Mutating a helical minibinder against GrpE

The target was GrpE from Bacteroidota, a nucleotide exchange factor for the chaperone DnaK. The site was a largely hydrophobic helical surface, bordered by strands and several charged residues.

Target sequence: MSKENVEKKAEEQEEVTSAQNDSDSKEEETVETEPTEELSELEKKEMEYKELHDKYIRLFSEFDNFRKRTAKEKLDLMASAGGDIMKEMLPILDDFERAMANNQNAEDIESIKEGFNLIHNKLIHNLTNKGLKPMESMHEEFDVNKHEALTQIPAPSEDLKGKVVDVVEKGYLLNDKVLRFAKVVVGQ

The starting design was a 66-residue minibinder that met this site with two helices: GEEEKIEIILKAVRISERFERVSEILEALRRAGGGSESFELRMALRDELDAIAELMDEIREIVESL

Folding the sequences together gives this model.
Amino acid sequence: MSKENVEKKAEEQEEVTSAQNDSDSKEEETVETEPTEELSELEKKEMEYKELHDKYIRLFSEFDNFRKRTAKEKLDLMASAGGDIMKEMLPILDDFERAMANNQNAEDIESIKEGFNLIHNKLIHNLTNKGLKPMESMHEEFDVNKHEALTQIPAPSEDLKGKVVDVVEKGYLLNDKVLRFAKVVVGQ
Amino acid sequence: GEEEKIEIILKAVRISERFERVSEILEALRRAGGGSESFELRMALRDELDAIAELMDEIREIVESL
């Protein structure tokens, strides 16, 4: 459907075929004429042409509507990529308040745990969609731009000297920038 | 602005970490019998849930101030 670099070559064929390139219409013939003999052949062909033309217009409109819808969806996605985290947090806060109220009557610890896990999963999903990613710090080279070394210990192996051997507190990236340093133990 | 968004995200990360602790406490409560262990776990659970509620109130306040 895209017209950019291939469009007019294909569209020229479509535009030209709208009148003469009657390929194969034998399967969808609906003839609704009441003709005399020779006028009925002309009327039948005129009806077939009109029907094919209407099908072409409908198909072209459907493709055009699809292109417009896809472009709008892309624009909406790009606008939401920066995300309104502020407004998306409010439903999660409301869900938590409802869970707290409901849990006053809950008898089953598993049900309570499931309710809070559902809210937690929504929170993680929203944060991930806003570009939040945990750092994978374990066994990476210590990097002063990402890690805060709490202490150093003898490395368990030669390969781990100068590397993170324990993560005490996870670091996070937001859109590939450091949001929070990881608190780590470094091997020496 | 950008600073408020960063602050909200950092508080949300702390909420996420406290939810992990809530899940651990609830699992421990499921295994515990009654008595003092169950009481201490319920107090810890209340403390974590109160901390989450406080963080959520702080987020709501930031959102409403914009």

Nothing here was measured: the structures were predicted, and every effect came from comparing the computed interfaces. Each mutant was built on the best design so far, the incumbent, and judged against it. Mutations always refer to the binder.

The first mutant was L29F, in helix 1, where the leucine only grazed the target's I109. Predicted affinity fell sharply. The phenylalanine did pack against I109, so the contacts did not explain the loss.

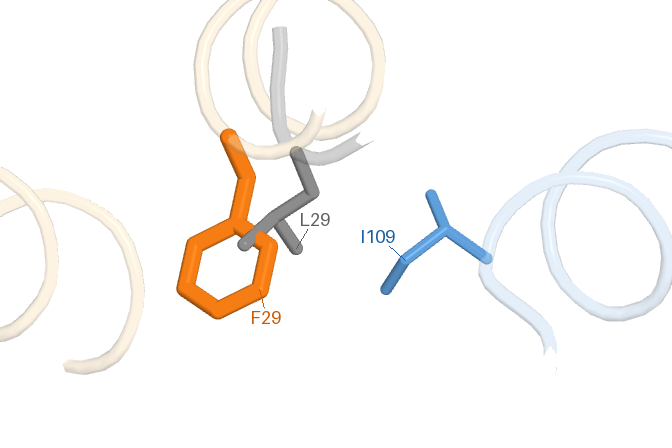
Binder mutation L29F beside target I109, with the old side chain gray, the new one orange and target residues blue. The close-ups each come from a single predicted structure, whose polar contacts are dashed; only those that persist from model to model count as bonds in the text.

F19V and E20D came together. In helix 1, F19 nestled among the target's F96, F116, I119 and H120, while E20 brushed H120. Predicted affinity decreased greatly, and the binder could no longer be placed with confidence. Valine probably left a hole where the ring had been, though the aspartate may have contributed.

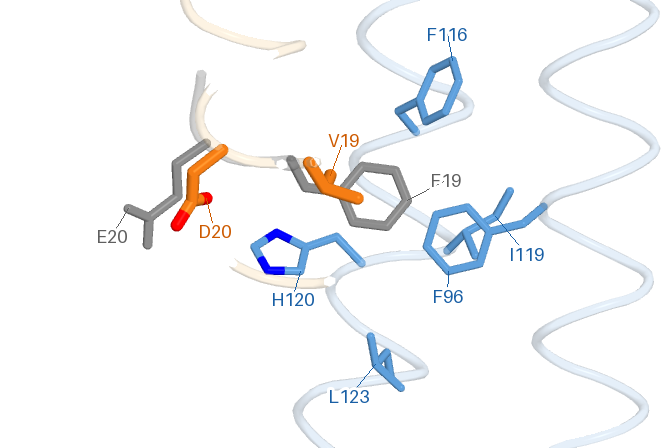
F19V and E20D with target F96, F116, I119, H120 and L123.

Another helix 1 pair was E4M with E27M. E4 had hardly reached the target's M86, and E27 formed a salt bridge with its K113, close to the like-charged E110. The pair was expected to hurt binding. M4 skimmed target M78, and M27 lay against K113. Losing the salt bridge may have outweighed any relief from repulsion, but neither mutation was tried alone.

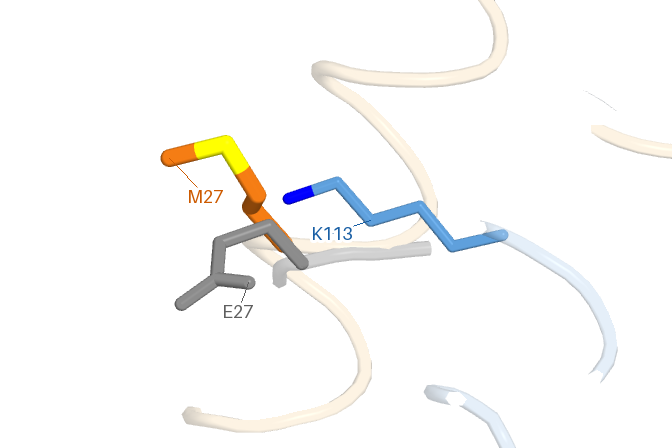
E27M next to target K113.

E17Q neutralized a helix 1 glutamate that paired with the target's R180 and sat near its E169. This was expected to reduce affinity substantially. Glutamine still hydrogen-bonded to R180, while binder I59 lost its packing on target M89. A neutral amide was apparently a poor substitute for a carboxylate opposite this arginine.

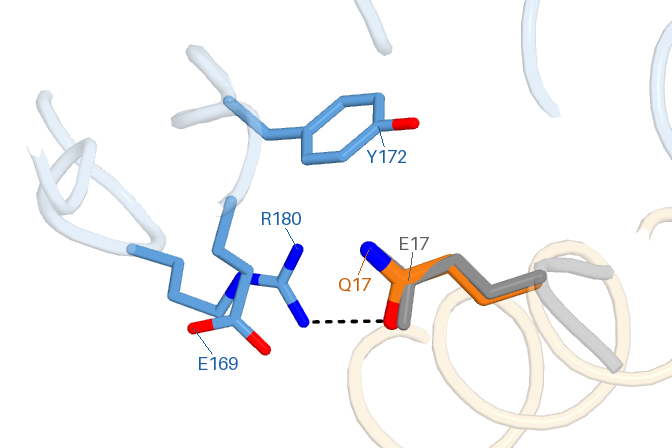
E17Q with target E169, Y172 and R180.

S16N was combined with S23V, both in helix 1. S16 made hydrogen bonds to the target's H120, including one involving backbone, and S23 lightly touched its K113 and N117. Predicted affinity dropped steeply, and no reliable bound arrangement emerged. Asparagine may have been too large for the serine's niche, although valine could also have been responsible.

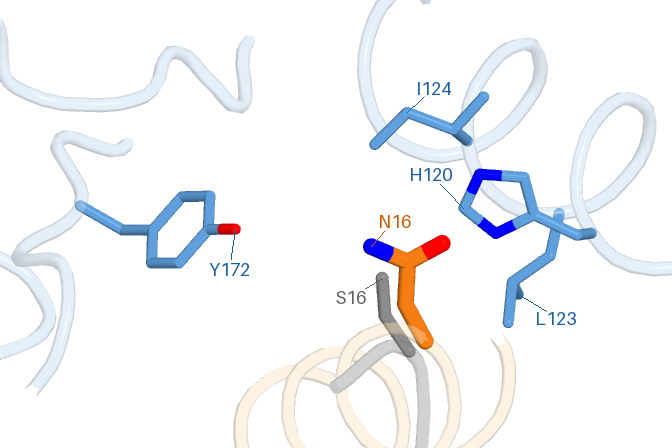
S16N among target H120, L123, I124 and Y172.

S23T added just a methyl group to that serine at the edge of target K113 and N117. Predicted affinity decreased. Threonine gained a hydrogen bond to N117, and binder I9 replaced K5 against target I85. A β-branched side chain, less comfortable in a helix, may have cost more than the new bond was worth.

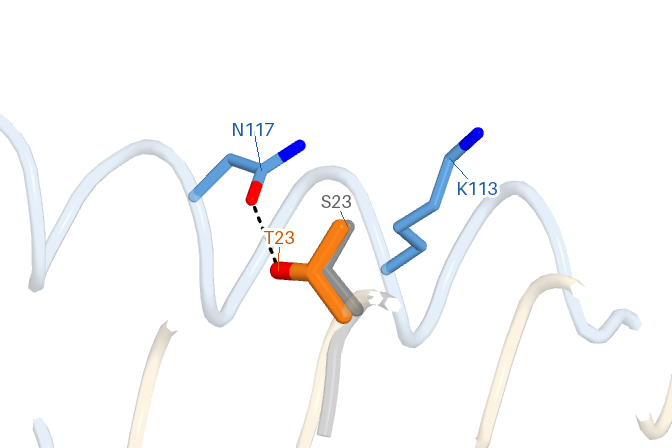
S23T near target K113 and N117.

S16Q with F19W enlarged both the serine bonded to target H120 and the ring seated among F96, F116, I119 and H120. The combination was expected to hurt badly, and the modelled complex was too uncertain to read contacts from. Crowding around H120 was a plausible cause, from either mutation or both.

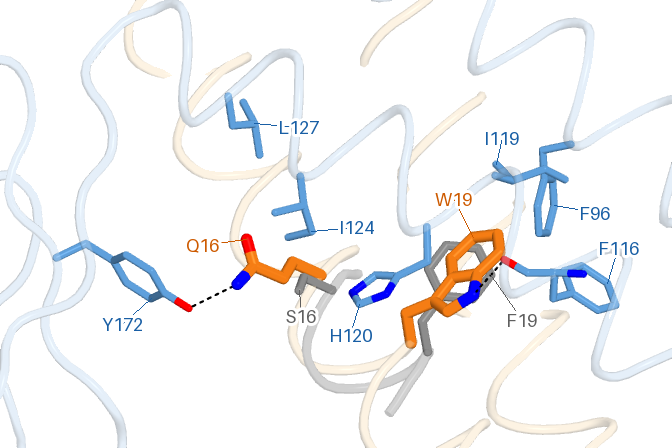
S16Q and F19W with target residues including F96, F116, I119 and H120.

V13I and M56F touched both helices. V13, in helix 1, rested on the target's strand residues L132 and Y172, and M56, in helix 2, on its L93 and F96. Predicted affinity rose, and this mutant became the incumbent. I13 kept the valine's partners, while F56 also reached target I92. Nearby, binder R60 gained packing on target L90 and lost a salt bridge to D94. Fuller hydrophobic packing probably helped, though the credit could not be divided between the mutations.

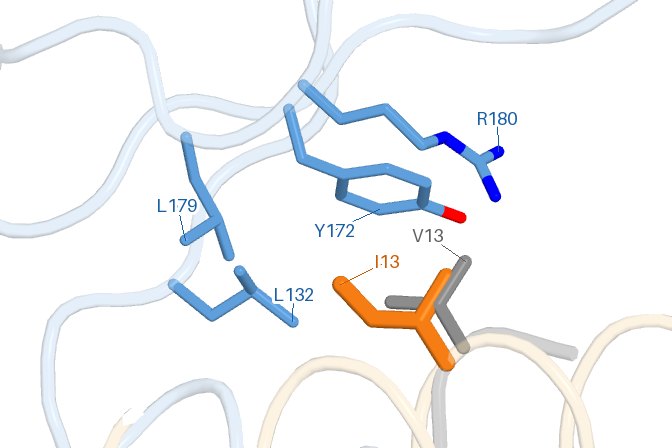
V13I with target L132, Y172, L179 and R180.

F19V was then paired with I59F, shrinking the ring that met target F96, F116, I119 and H120 and enlarging a helix 2 residue that lay on M89. Predicted affinity fell a long way, with no trustworthy placement of the binder. Both mutants containing V19 had behaved this way, which pointed to the missing ring without clearing I59F.

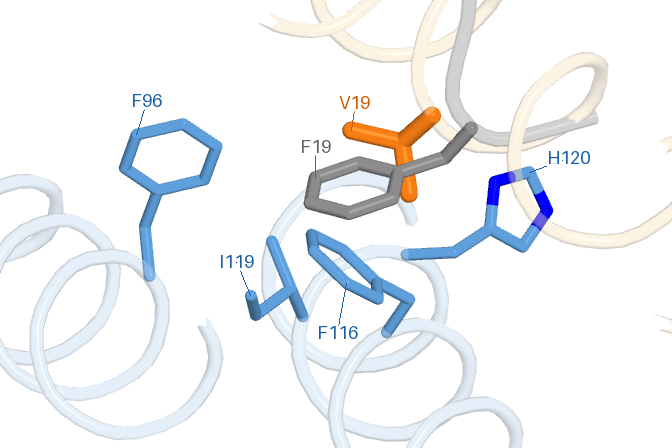
F19V facing target F96, F116, I119 and H120.

K5E reversed a charge near the start of helix 1, where the lysine had leaned on the target's I85 and M86. It was expected to enhance affinity, and it joined V13I and M56F in the incumbent. The glutamate kept contact with I85 and formed a salt bridge to target K130. Giving that lysine an oppositely charged partner was the likely source of the gain.

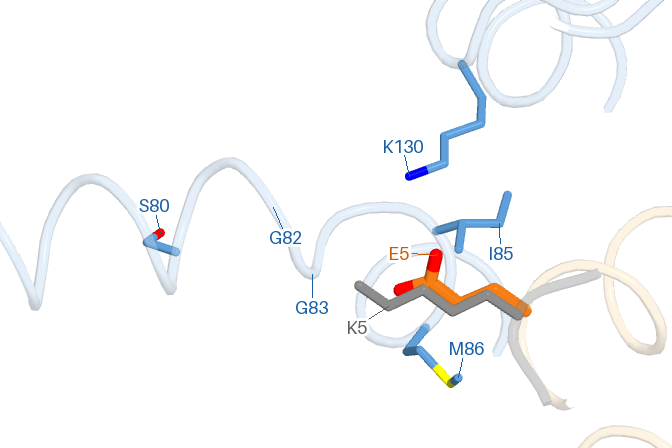
K5E with target residues including I85, M86 and K130.

E20Y and A53L enlarged two marginal residues: E20 just reached target H120 and K170, and A53, in helix 2, just reached F96. Predicted affinity was essentially unchanged, so the incumbent stayed. Y20 packed on H120 and L53 on F96, but contact at these fringes seemed to add little, unless the effects cancelled.

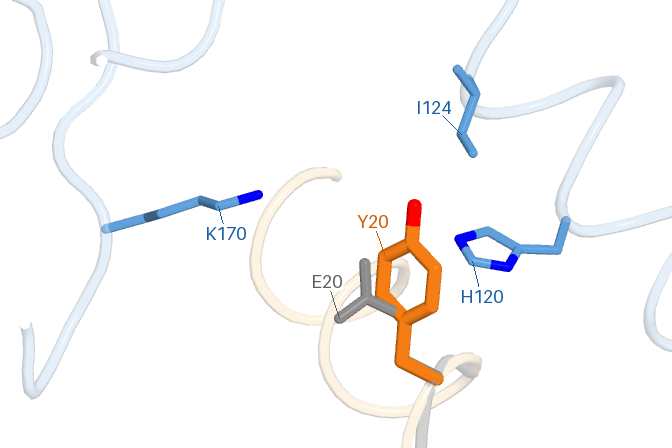
E20Y near target H120, I124 and K170.

I13F put a ring in place of the isoleucine on target L132 and Y172. A large decrease in predicted affinity followed. F13 kept those partners and added L127, but the neighbouring contacts rearranged: binder E5 lost its bridge to K130, I9 left L174 for I85 and L132, and L10 came off L179. The ring was probably too bulky and displaced this end of helix 1.

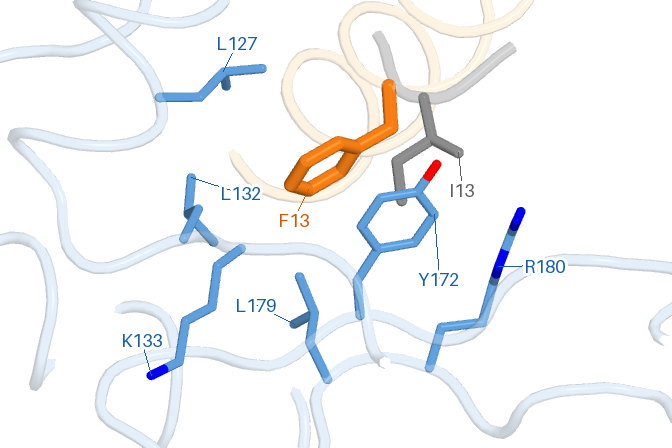
I13F with target residues including L127, L132, Y172 and L179.

F56W enlarged the helix 2 ring, which in the incumbent lay against target M89, I92, L93 and F96. This was expected to reduce affinity. Tryptophan touched the same residues, but binder I59 lost contact with M89, suggesting that the larger ring disturbed the adjacent packing.

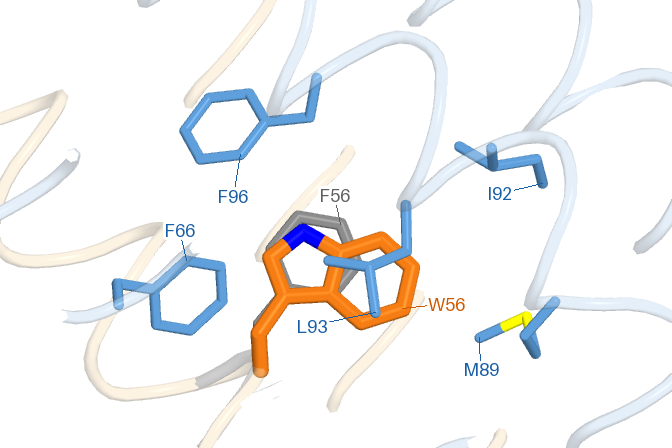
F56W with target residues including M89, I92, L93 and F96, the old binder laid onto the new pose.

R60Y replaced a helix 2 arginine that packed on target L90 and L93 and made a salt bridge with E97. Predicted affinity held about level, and the mutation was not kept. Tyrosine retained only the L90 contact, while binder D57 no longer sat near the like-charged E97 and E20 settled onto H120. These changes may have offset the lost bridge.

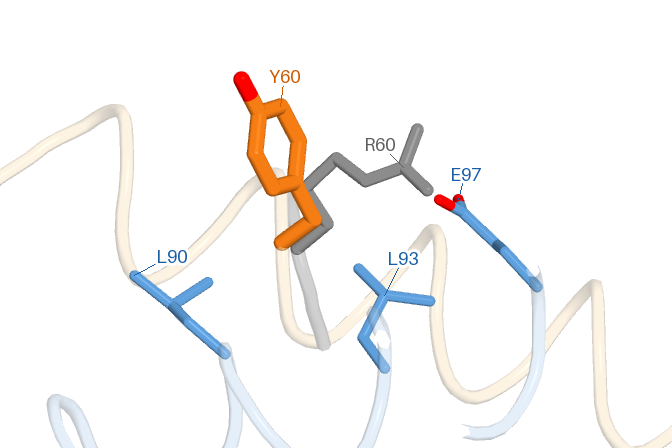
R60Y with target L90, L93 and E97.

E20Q with S23N placed amides at positions that had only skirted the target, at H120 and K170 and at K113 and N117 respectively. Predicted affinity hardly moved, leaving the incumbent in place. Q20 packed on H120 and N23 on K113. Tolerance of asparagine fitted the idea that branching, more than size, was the difficulty at position 23.

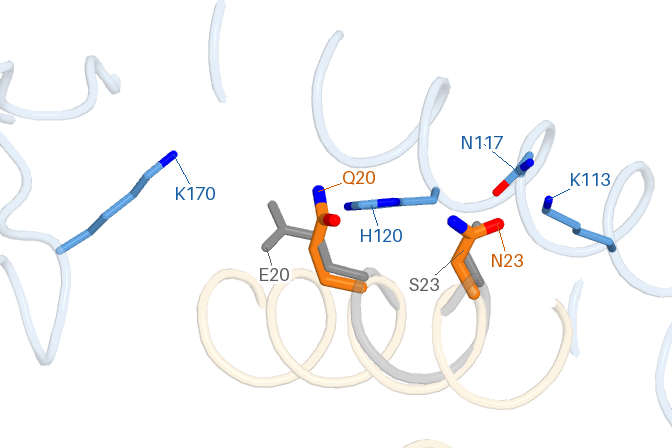
E20Q and S23N with target K113, N117, H120 and K170.

F56Y added a hydroxyl to the ring lying on target M89, I92, L93 and F96. Predicted affinity fell. Tyrosine kept L93 and F96 but lost M89 and I92, and binder I59 again came off M89. Like tryptophan, it was probably too large or too polar for this hydrophobic patch.

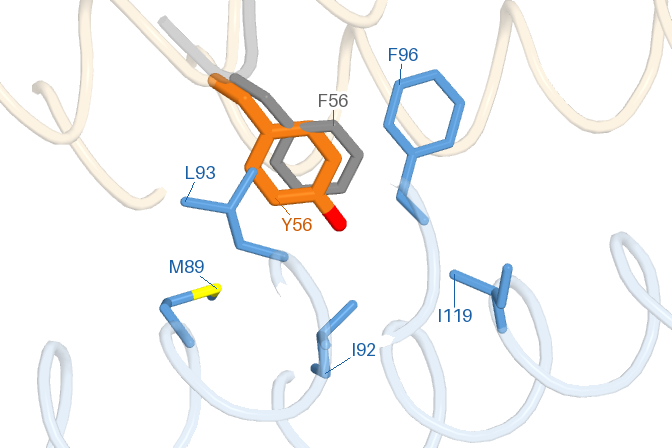
F56Y with target M89, I92, L93, F96 and I119.

The best design overall carried K5E, V13I and M56F. It had a confidently modelled interface and a much higher predicted affinity than the start.

Final sequence: GEEEEIEIILKAIRISERFERVSEILEALRRAGGGSESFELRMALRDELDAIAELFDEIREIVESL

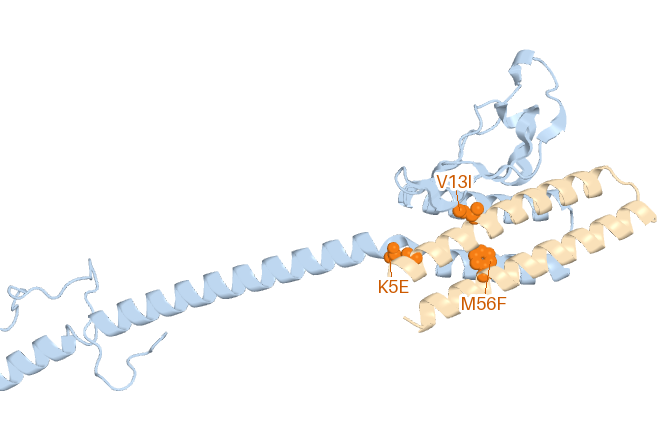
The final complex, with the target pale blue, the binder pale orange and the side chains that differ from the start as orange spheres.

The predictions favored closely fitted hydrophobic side chains on the binder: phenylalanine at 56 over target M89, I92, L93 and F96, and isoleucine at 13 on L132 and Y172. They also favored keeping F19 against F96 and F116 and the small S16 beside H120, though those were only changed in pairs. Binder L26, L49 and V63 extended the hydrophobic face but went untested. Around it, glutamates were favored at 5 and 17, opposite target K130 and R180, and more tentatively at 27, opposite K113.

Positions 20, 53 and 60 accepted some changes without predicted gain. The predictions argued against phenylalanine at 13 or 29, tryptophan or tyrosine at 56, and β-branched residues at 23. On this target, an added contact alone was a poor guide to predicted affinity.